# Tuning a nanobody against a DUF4240 protein

The starting design is a 115-residue nanobody that lays all three CDR loops against a DUF4240 domain-containing protein from Bacteroidota. Every structure and binding effect here is a prediction, drawn from computer-built interfaces rather than measurement.

Target: MKWYAVRRLVRDRFGKRPDLNAILYLIGINELGMIKDSFEKEEKEDLMHIAICRLFSQDGYFEYQGRDDEGWPHYTTIKPFPKSNLKEQEELIKKRVVQYFEDERLIGE

Starting nanobody: QVQLVESGGGLVQAGGSLRLSCAASGFTGSFFYMAWYRQAPGKEREWVAAITVPLDEKKYADSVKGRFTISRDNAKNTVYLQMNSLKPEDTAVYYCYVRNGRRYWGQGTQVTVSA

Computed backbone of the complex, before any changes:
């Protein structure tokens, strides 16, 4: 499964085995594009929210609306995210993370 | 300019119900996190309930579980708090809080529950 390839790539670059939230945070930083020494706790949460919106915009759940004057991405909710248990949501998110890394050419097809 | 306007507060007898609304203007898109806080006289502001936009996860303070329901209307960029089985202890000013990397607070709406 390519999920382990994503985790291995992040581990090799950052020296720690990441959990899903750490990967979502990194995706959020990549989408924000701002270089900053640190983020506050609530900002880190919103970076993970940005990651989810980006990952599921390809499925039509969210639509990108541009950035505000401080560079934060805005998304509009287009349709409700499917109801599912936490395990099913996690697996769906992992699948879209793998797709994101493939689209960014960070791992092999 | 982002503005949040709470409504639906008022005076109600114990056991009654109220529905609070918080409508946002001046913001394009959905907030990532929407919550209700409350502050009783002489007490610290306390978190009551929250909903996240990406996954529609809802969380509640233990003191309100089973009695309060948070929800949102994406088309109106509005968050709601349905408050049932109200108790005198629920008396407070209720504040809307929303976040999209930046944080925004409403002015508050008074809820008074009489015995």
């Amino acid at each position: 499964m390519k999920w382990y390839a994503v985790r291995r790539l992040v581990r090799d670059r950052f020296g720690k085995r990441p959990d899903l939230n750490a990967i979502l945070y990194l995706i959020g930083i990549n989408e924000l594009g701002m270089i900053k020494d640190s983020f506050e706790k609530e900002e880190k949460e919103d970076l993970m929210h940005i990651a989810i919106c980006r990952l599921f915009s390809q499925d039509g759940y969210f639509e990108y609306q541009g950035r505000d004057d401080e560079g934060w991405p805005h998304y509009t909710t287009i349709k409700p995210f499917p109801k599912s248990n936490l395990k099913e949501q996690e697996e769906l998110i992992k699948k879209r993370v793998v797709q994101y890394f493939e689209d960014e050419r960070l791992i092999g097809e | 300019q982002v503005q949040l306007v709470e409504s639906g507060g008022g005076l109600v007898q114990a056991g009654g119900s109220l529905r609070l609304s918080c409508a946002a203007s001046g913001f394009t898109g959905s907030f990532f996190y929407m919550a209700w806080y409350r502050q009783a006289p002489g007490k610290e502001r306390e978190w009551v309930a929250a909903i996240t936009v990406p996954l529609d996860e809802k969380k509640y303070a233990d003191s309100v579980k089973g009695r309060f329901t948070i929800s949102r209307d994406n088309a109106k960029n509005t968050v709601y708090l349905q408050m049932n089985s109200l108790k005198p202890e629920d008396t407070a000013v209720y504040y809307c809080y929303v976040r999209n990397g930046r944080r925004y607070w409403g002015q508050g709406t008074q809820v008074t529950v009489s015995a």

Residues are numbered sequentially along each chain, not by an antibody scheme. In CDR1, S30 runs beside a target strand at Y75 and T77, while F32 lies between that strand and a target helix carrying D46, H49, I50 and C53. CDR2 rests P54 on the same helix and L55 on target F81. CDR3 faces acidic ground, where its R99, R102 and R103 form salt bridges and its Y97 hydrogen-bonds to target E42. Each mutant is built on, and compared with, the best design so far: the incumbent.

Mutant 1. With P54F and L55I in CDR2, predicted affinity decreases sharply. The proline sat against target H49, I52 and C53, and the leucine against F81, but the mutant has no reliable placement. A phenyl ring may be too bulky so near the helix, though the isoleucine could share the blame. The starting design stays.

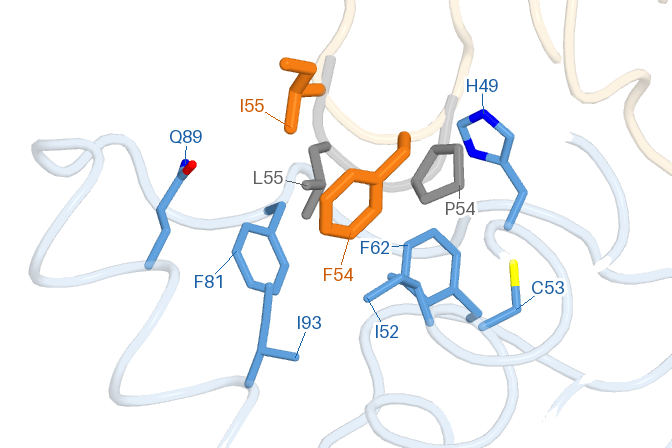
P54F and L55I near target H49, I52, C53 and F81, with old side chains gray, new ones orange and target residues blue. The close-ups each come from a single predicted structure, whose polar contacts are dashed; the text follows the consensus of the predictions, so the two can differ.

Mutant 2. R102H, in CDR3, sends computed binding far down and is dropped. The arginine formed salt bridges with target D68, D69 and E70 and lay against W72. The shorter, mostly neutral histidine just hydrogen-bonds to D68 and leans on E70. Binder T28 and S30 also lose hydrogen bonds to the target strand, so the cost may lie partly in how CDR1 sits in this design.

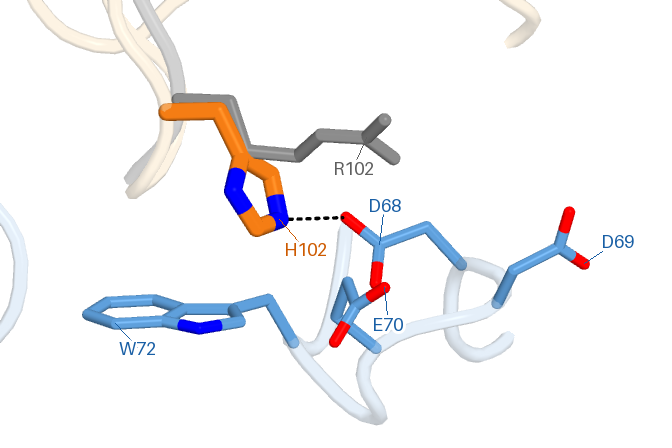
R102H beside target D68, D69, E70 and W72.

Mutant 3. Y97F lowers predicted affinity steeply. This CDR3 swap removes only a hydroxyl, the group suited to the tyrosine's hydrogen bond with target E42, and the nanobody no longer docks convincingly. That bond seems to be an anchor, and the tyrosine stays.

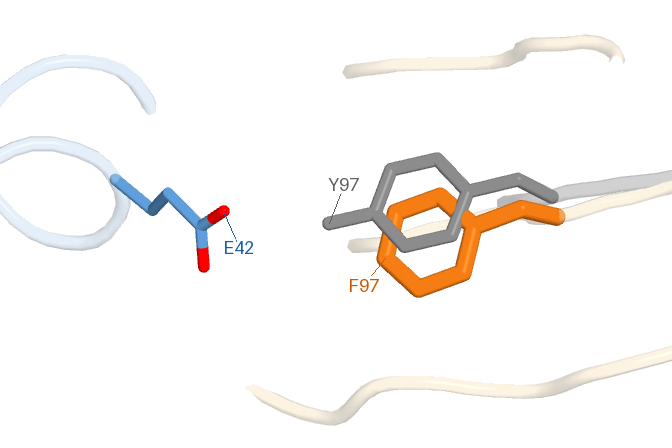
Y97F next to target E42.

Mutant 4. With S30D in CDR1, computed binding goes up. Like the serine, the aspartate pairs its backbone with target Y75 and hydrogen-bonds to T77, but it also rests against T76. A slightly larger polar side chain probably fits this strand more snugly while preserving the pairing. This mutant becomes the incumbent.

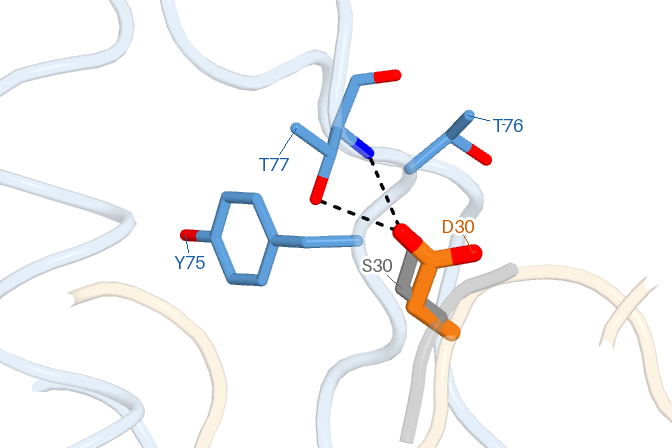
S30D alongside target Y75, T76 and T77.

Mutant 5. F27I and F32Y, both in CDR1, leave predicted affinity about level. The isoleucine gives up the old ring's contact with target H74. The tyrosine stays on the helix and trades contact with Y75 for a hydrogen bond to the backbone of P73. Binder N100 loses its own bond to that backbone, and binder R102 lets go of target D68 and W72. Gains and losses may cancel, and neither swap is kept.

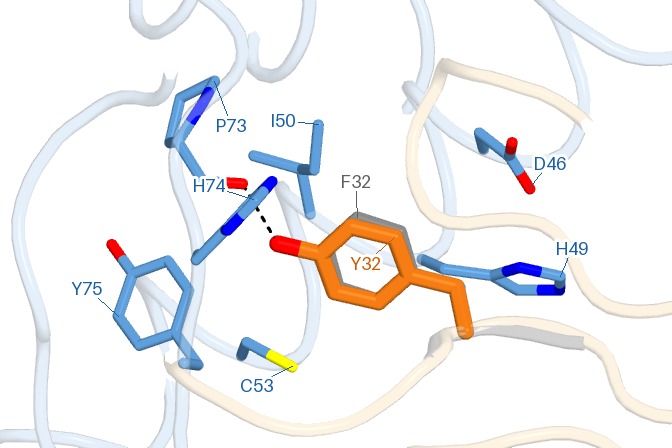
F32Y among target D46, H49, I50, C53, P73 and Y75.

Mutant 6. F32Y returns alongside P54A, and predicted affinity increases. The tyrosine keeps target D46, H49 and I50, leaves C53 and Y75, and now lies against W72 and H74, hydrogen-bonding to H74 and the P73 backbone. The alanine still touches target H49 and I52, and neighboring binder V53 reaches H49. Replacing the rigid proline may let the loops settle around the tyrosine, but the credit cannot be divided. Both swaps join D30 in the incumbent.

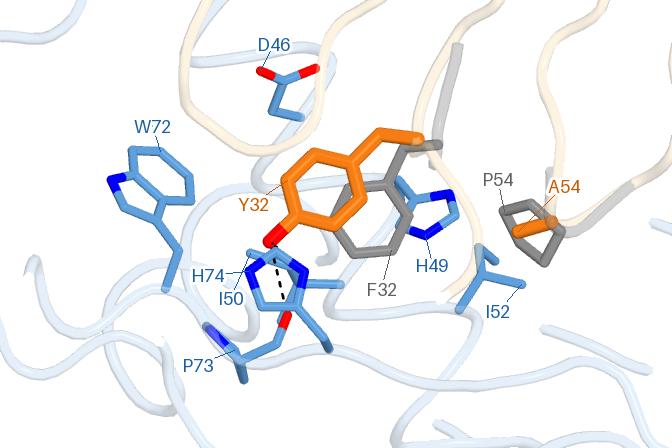
F32Y and P54A with target D46, H49, I50, I52, W72, P73 and H74.

Mutant 7. Computed binding goes down heavily with G101E, which is discarded. This CDR3 glycine only grazed target D46 and W72, and the glutamate version finds no dependable pose. It plausibly brings both bulk and repulsion to a spot near the target's acidic D46, D68 and E70.

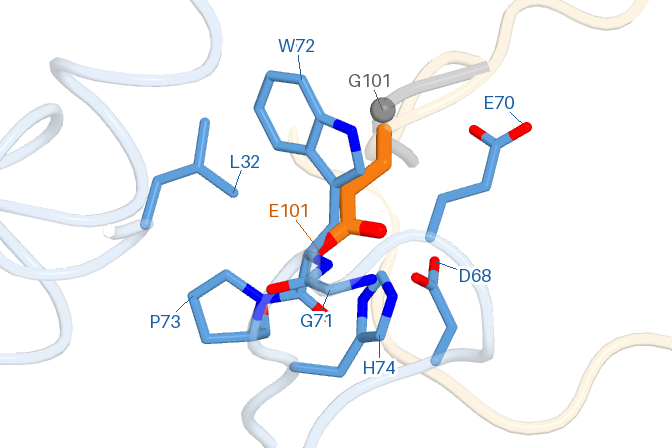
G101E, laid onto the earlier design's pose, near target D68, E70, W72 and P73.

Mutant 8. F27T, Y32M and G101V together bring a large decrease in predicted affinity. The threonine loses target H74. The methionine holds the helix but gives up the tyrosine's hydrogen bonds and its contact with W72 and H74. The valine touches W72 and bonds to D46 through its backbone, while binder R102 comes off target E70. The missing ring or a strained CDR3 turn could contribute, but no swap is isolated and none is kept.

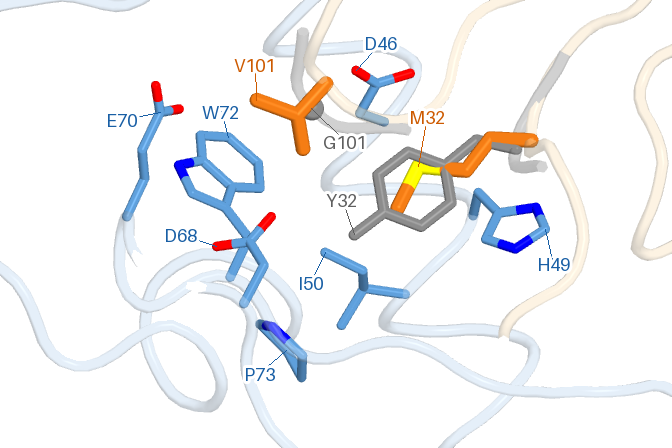
Y32M and G101V near target D46, H49, I50, E70, W72 and P73.

Mutant 9. G29E, Y97F and R103S drive computed binding far down, leaving no trustworthy pose. A glutamate replaces the CDR1 glycine that skimmed target Y75 and T76, while the CDR3 swaps remove both a hydrogen bond and a salt bridge to target E42. Y97F was very costly alone, so this says little about the other two. The incumbent holds.

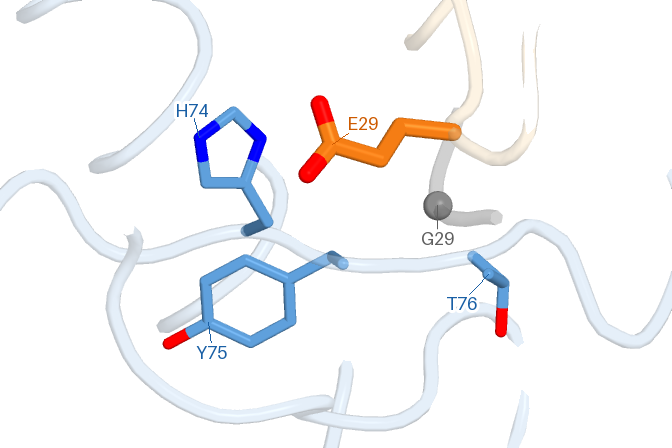
G29E beside target H74, Y75 and T76.

Mutant 10. With Y32F, G101R and R103K, predicted affinity decreases. The new arginine forms salt bridges with target E43, D46 and E70, and the lysine maintains the one to E42. However, the phenylalanine loses the tyrosine's hydrogen bonds and its contact with target I50 and W72, and binder V53, N100 and R102 also shed contacts. Extra charge pairing apparently does not repay the looser fit, so all three swaps are left behind.

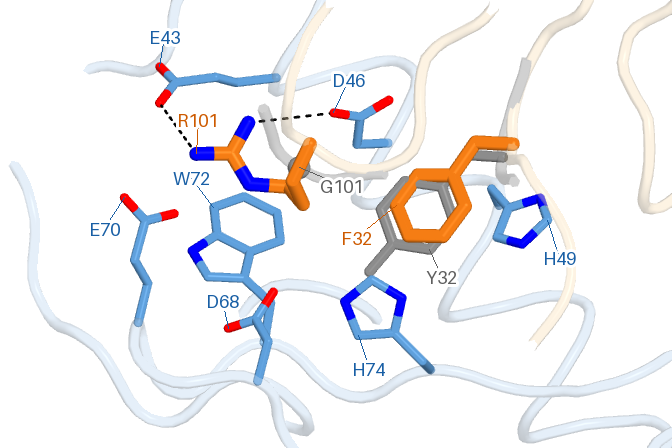
Y32F and G101R among target E43, D46, H49, E70, W72 and H74.

Mutant 11. G29S and A54V cut predicted affinity severely and are set aside. The glycine lay close to the target strand and the alanine against target H49 and I52; with both enlarged, the binding pose is uncertain. A branched valine may crowd the helix, as phenylalanine may have in mutant 1, or position 29 may need glycine's flexibility.

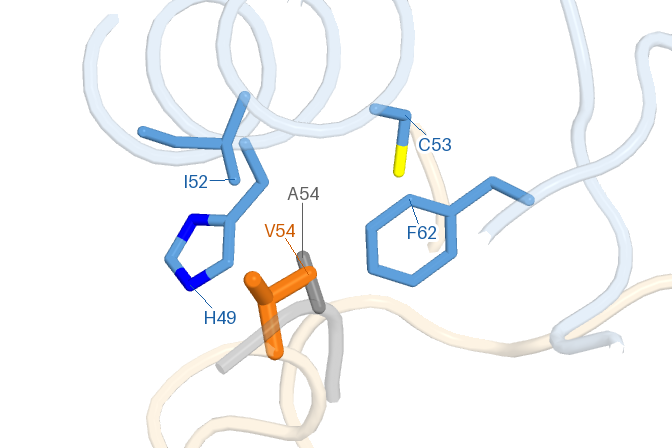
A54V facing target H49, I52, C53 and F62.

Mutant 12. Computed binding hardly moves with D30S, Y32L and R103K. The serine keeps the strand hydrogen bonds but loses target T76, the leucine retains only the helix contacts, and the lysine still pairs with E42. Meanwhile binder T28 regains target Q65 and H74, and binder T52 meets H49, perhaps in compensation. A ring at 32 is thus not essential in every setting, but the incumbent stays.

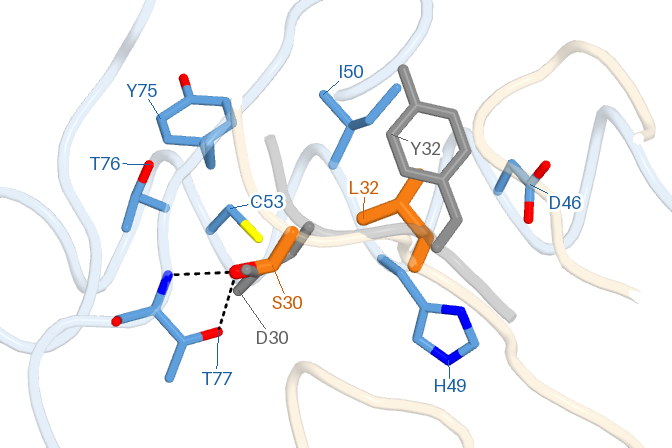
Y32L and D30S with target D46, H49, I50, Y75, T76 and T77.

Mutant 13. F27S leaves predicted affinity essentially unchanged and is not adopted. The serine makes no lasting contact where the ring touched target H74, and binder Y32 loses its hydrogen bond to that histidine. Neither interaction appears to carry much weight.

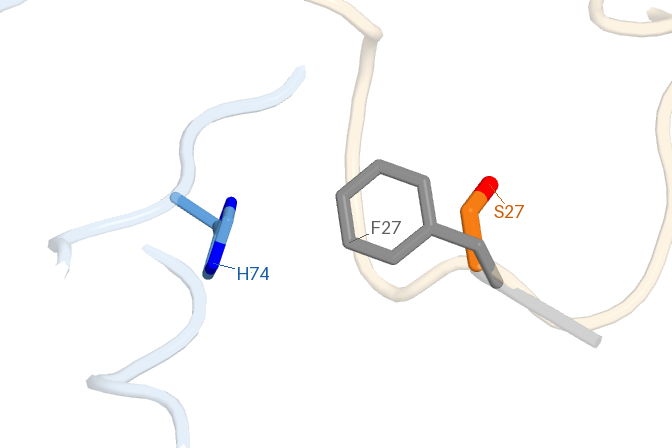
F27S near target H74.

Mutant 14. Y97D causes a large drop in computed binding. The tyrosine lay against target E42 and hydrogen-bonded to it, whereas the aspartate makes no stable contact, and binder R99 loses its salt bridge to E42 too. A short acid likely cannot reach this glutamate and would repel it anyway. Together with Y97F, this suggests the site needs a hydrogen-bond donor with tyrosine's reach, and Y97 remains.

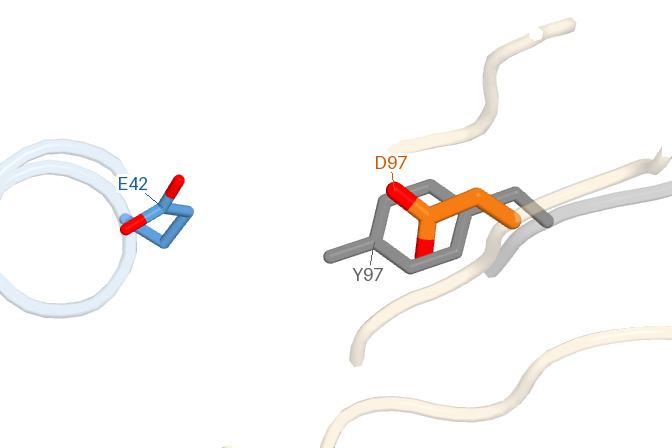
Y97D opposite target E42.

Mutant 15. With F31L, R102H and R103K, predicted affinity increases. The CDR1 leucine, like the phenylalanine before it, only brushes target H49. The histidine exchanges salt bridges to target D69 and E70 for a hydrogen bond to D68, still resting on E70. The lysine lies against E42 and pairs with both it and E40. Binder A54 gains target F62, and the G101 backbone bonds to target D46. Since R102H was very costly alone and R103K brought no gain in earlier combinations, the benefit seems to depend on context, and the contacts do not fully explain it. All three swaps enter the incumbent.

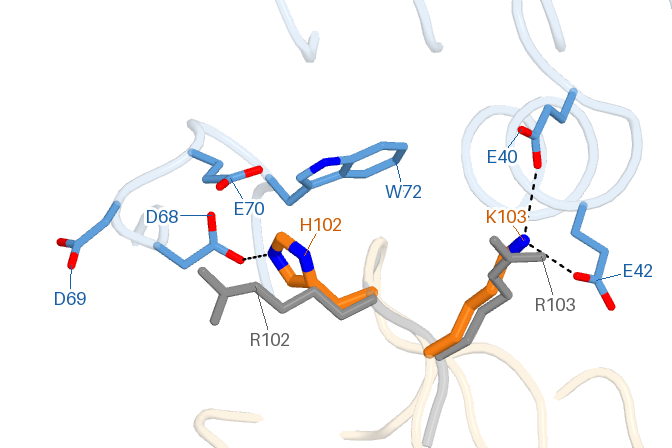
R102H and R103K with target E40, E42, D68, D69, E70 and W72.

Mutant 16. Y33Q, in CDR1, makes no real difference to computed binding. The glutamine reaches target E45, where the tyrosine had no steady partner, but binder A54 slips off target H49 and I52, and binder K103 sits less closely on E42. The exchange looks even, and the swap is not kept.

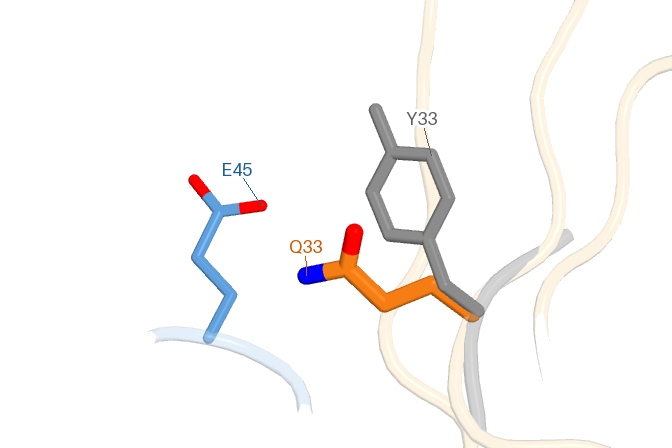
Y33Q beside target E45.

The best design overall is mutant 15, carrying S30D, F31L, F32Y, P54A, R102H and R103K. Its interface is confidently modelled, and its predicted affinity is far above that of the starting design.

Final nanobody: QVQLVESGGGLVQAGGSLRLSCAASGFTGDLYYMAWYRQAPGKEREWVAAITVALDEKKYADSVKGRFTISRDNAKNTVYLQMNSLKPEDTAVYYCYVRNGHKYWGQGTQVTVSA

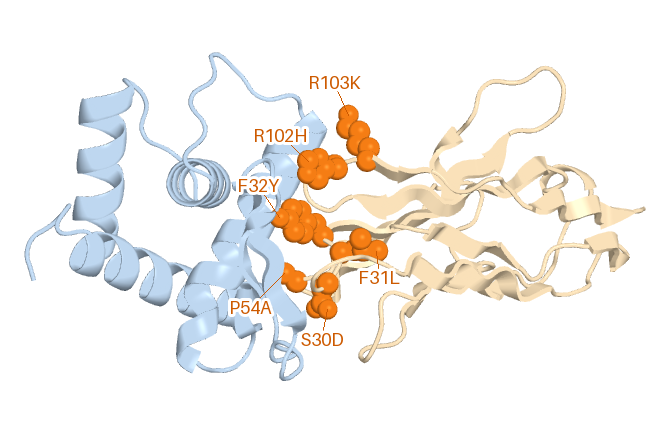
The whole final complex, with the target pale blue, the binder pale orange and side chains that differ from the start as orange spheres.

For this target, the predictions favor a binder that grips both the helix and the strand. On the helix, target E42 wants tyrosine at binder position 97, with positive side chains at 99 and 103 meeting the surrounding acids; R99 makes salt bridges in both the first and final designs, though it was never swapped. On the strand, position 30 pairs with target Y75 and T77, and aspartate is preferred to serine. Between them, tyrosine at 32 spans both surfaces in the best design, with a compact alanine at 54 against target H49 and I52.

Positions 27 and 33 look forgiving, while histidine at 102 suits only some backgrounds. The predictions argue against removing the hydroxyl at 97 or placing an acid at 97 or 101. Replacing the glycines at 29 and 101, or putting valine or phenylalanine at 54, also went with weaker computed binding, though mostly alongside other swaps.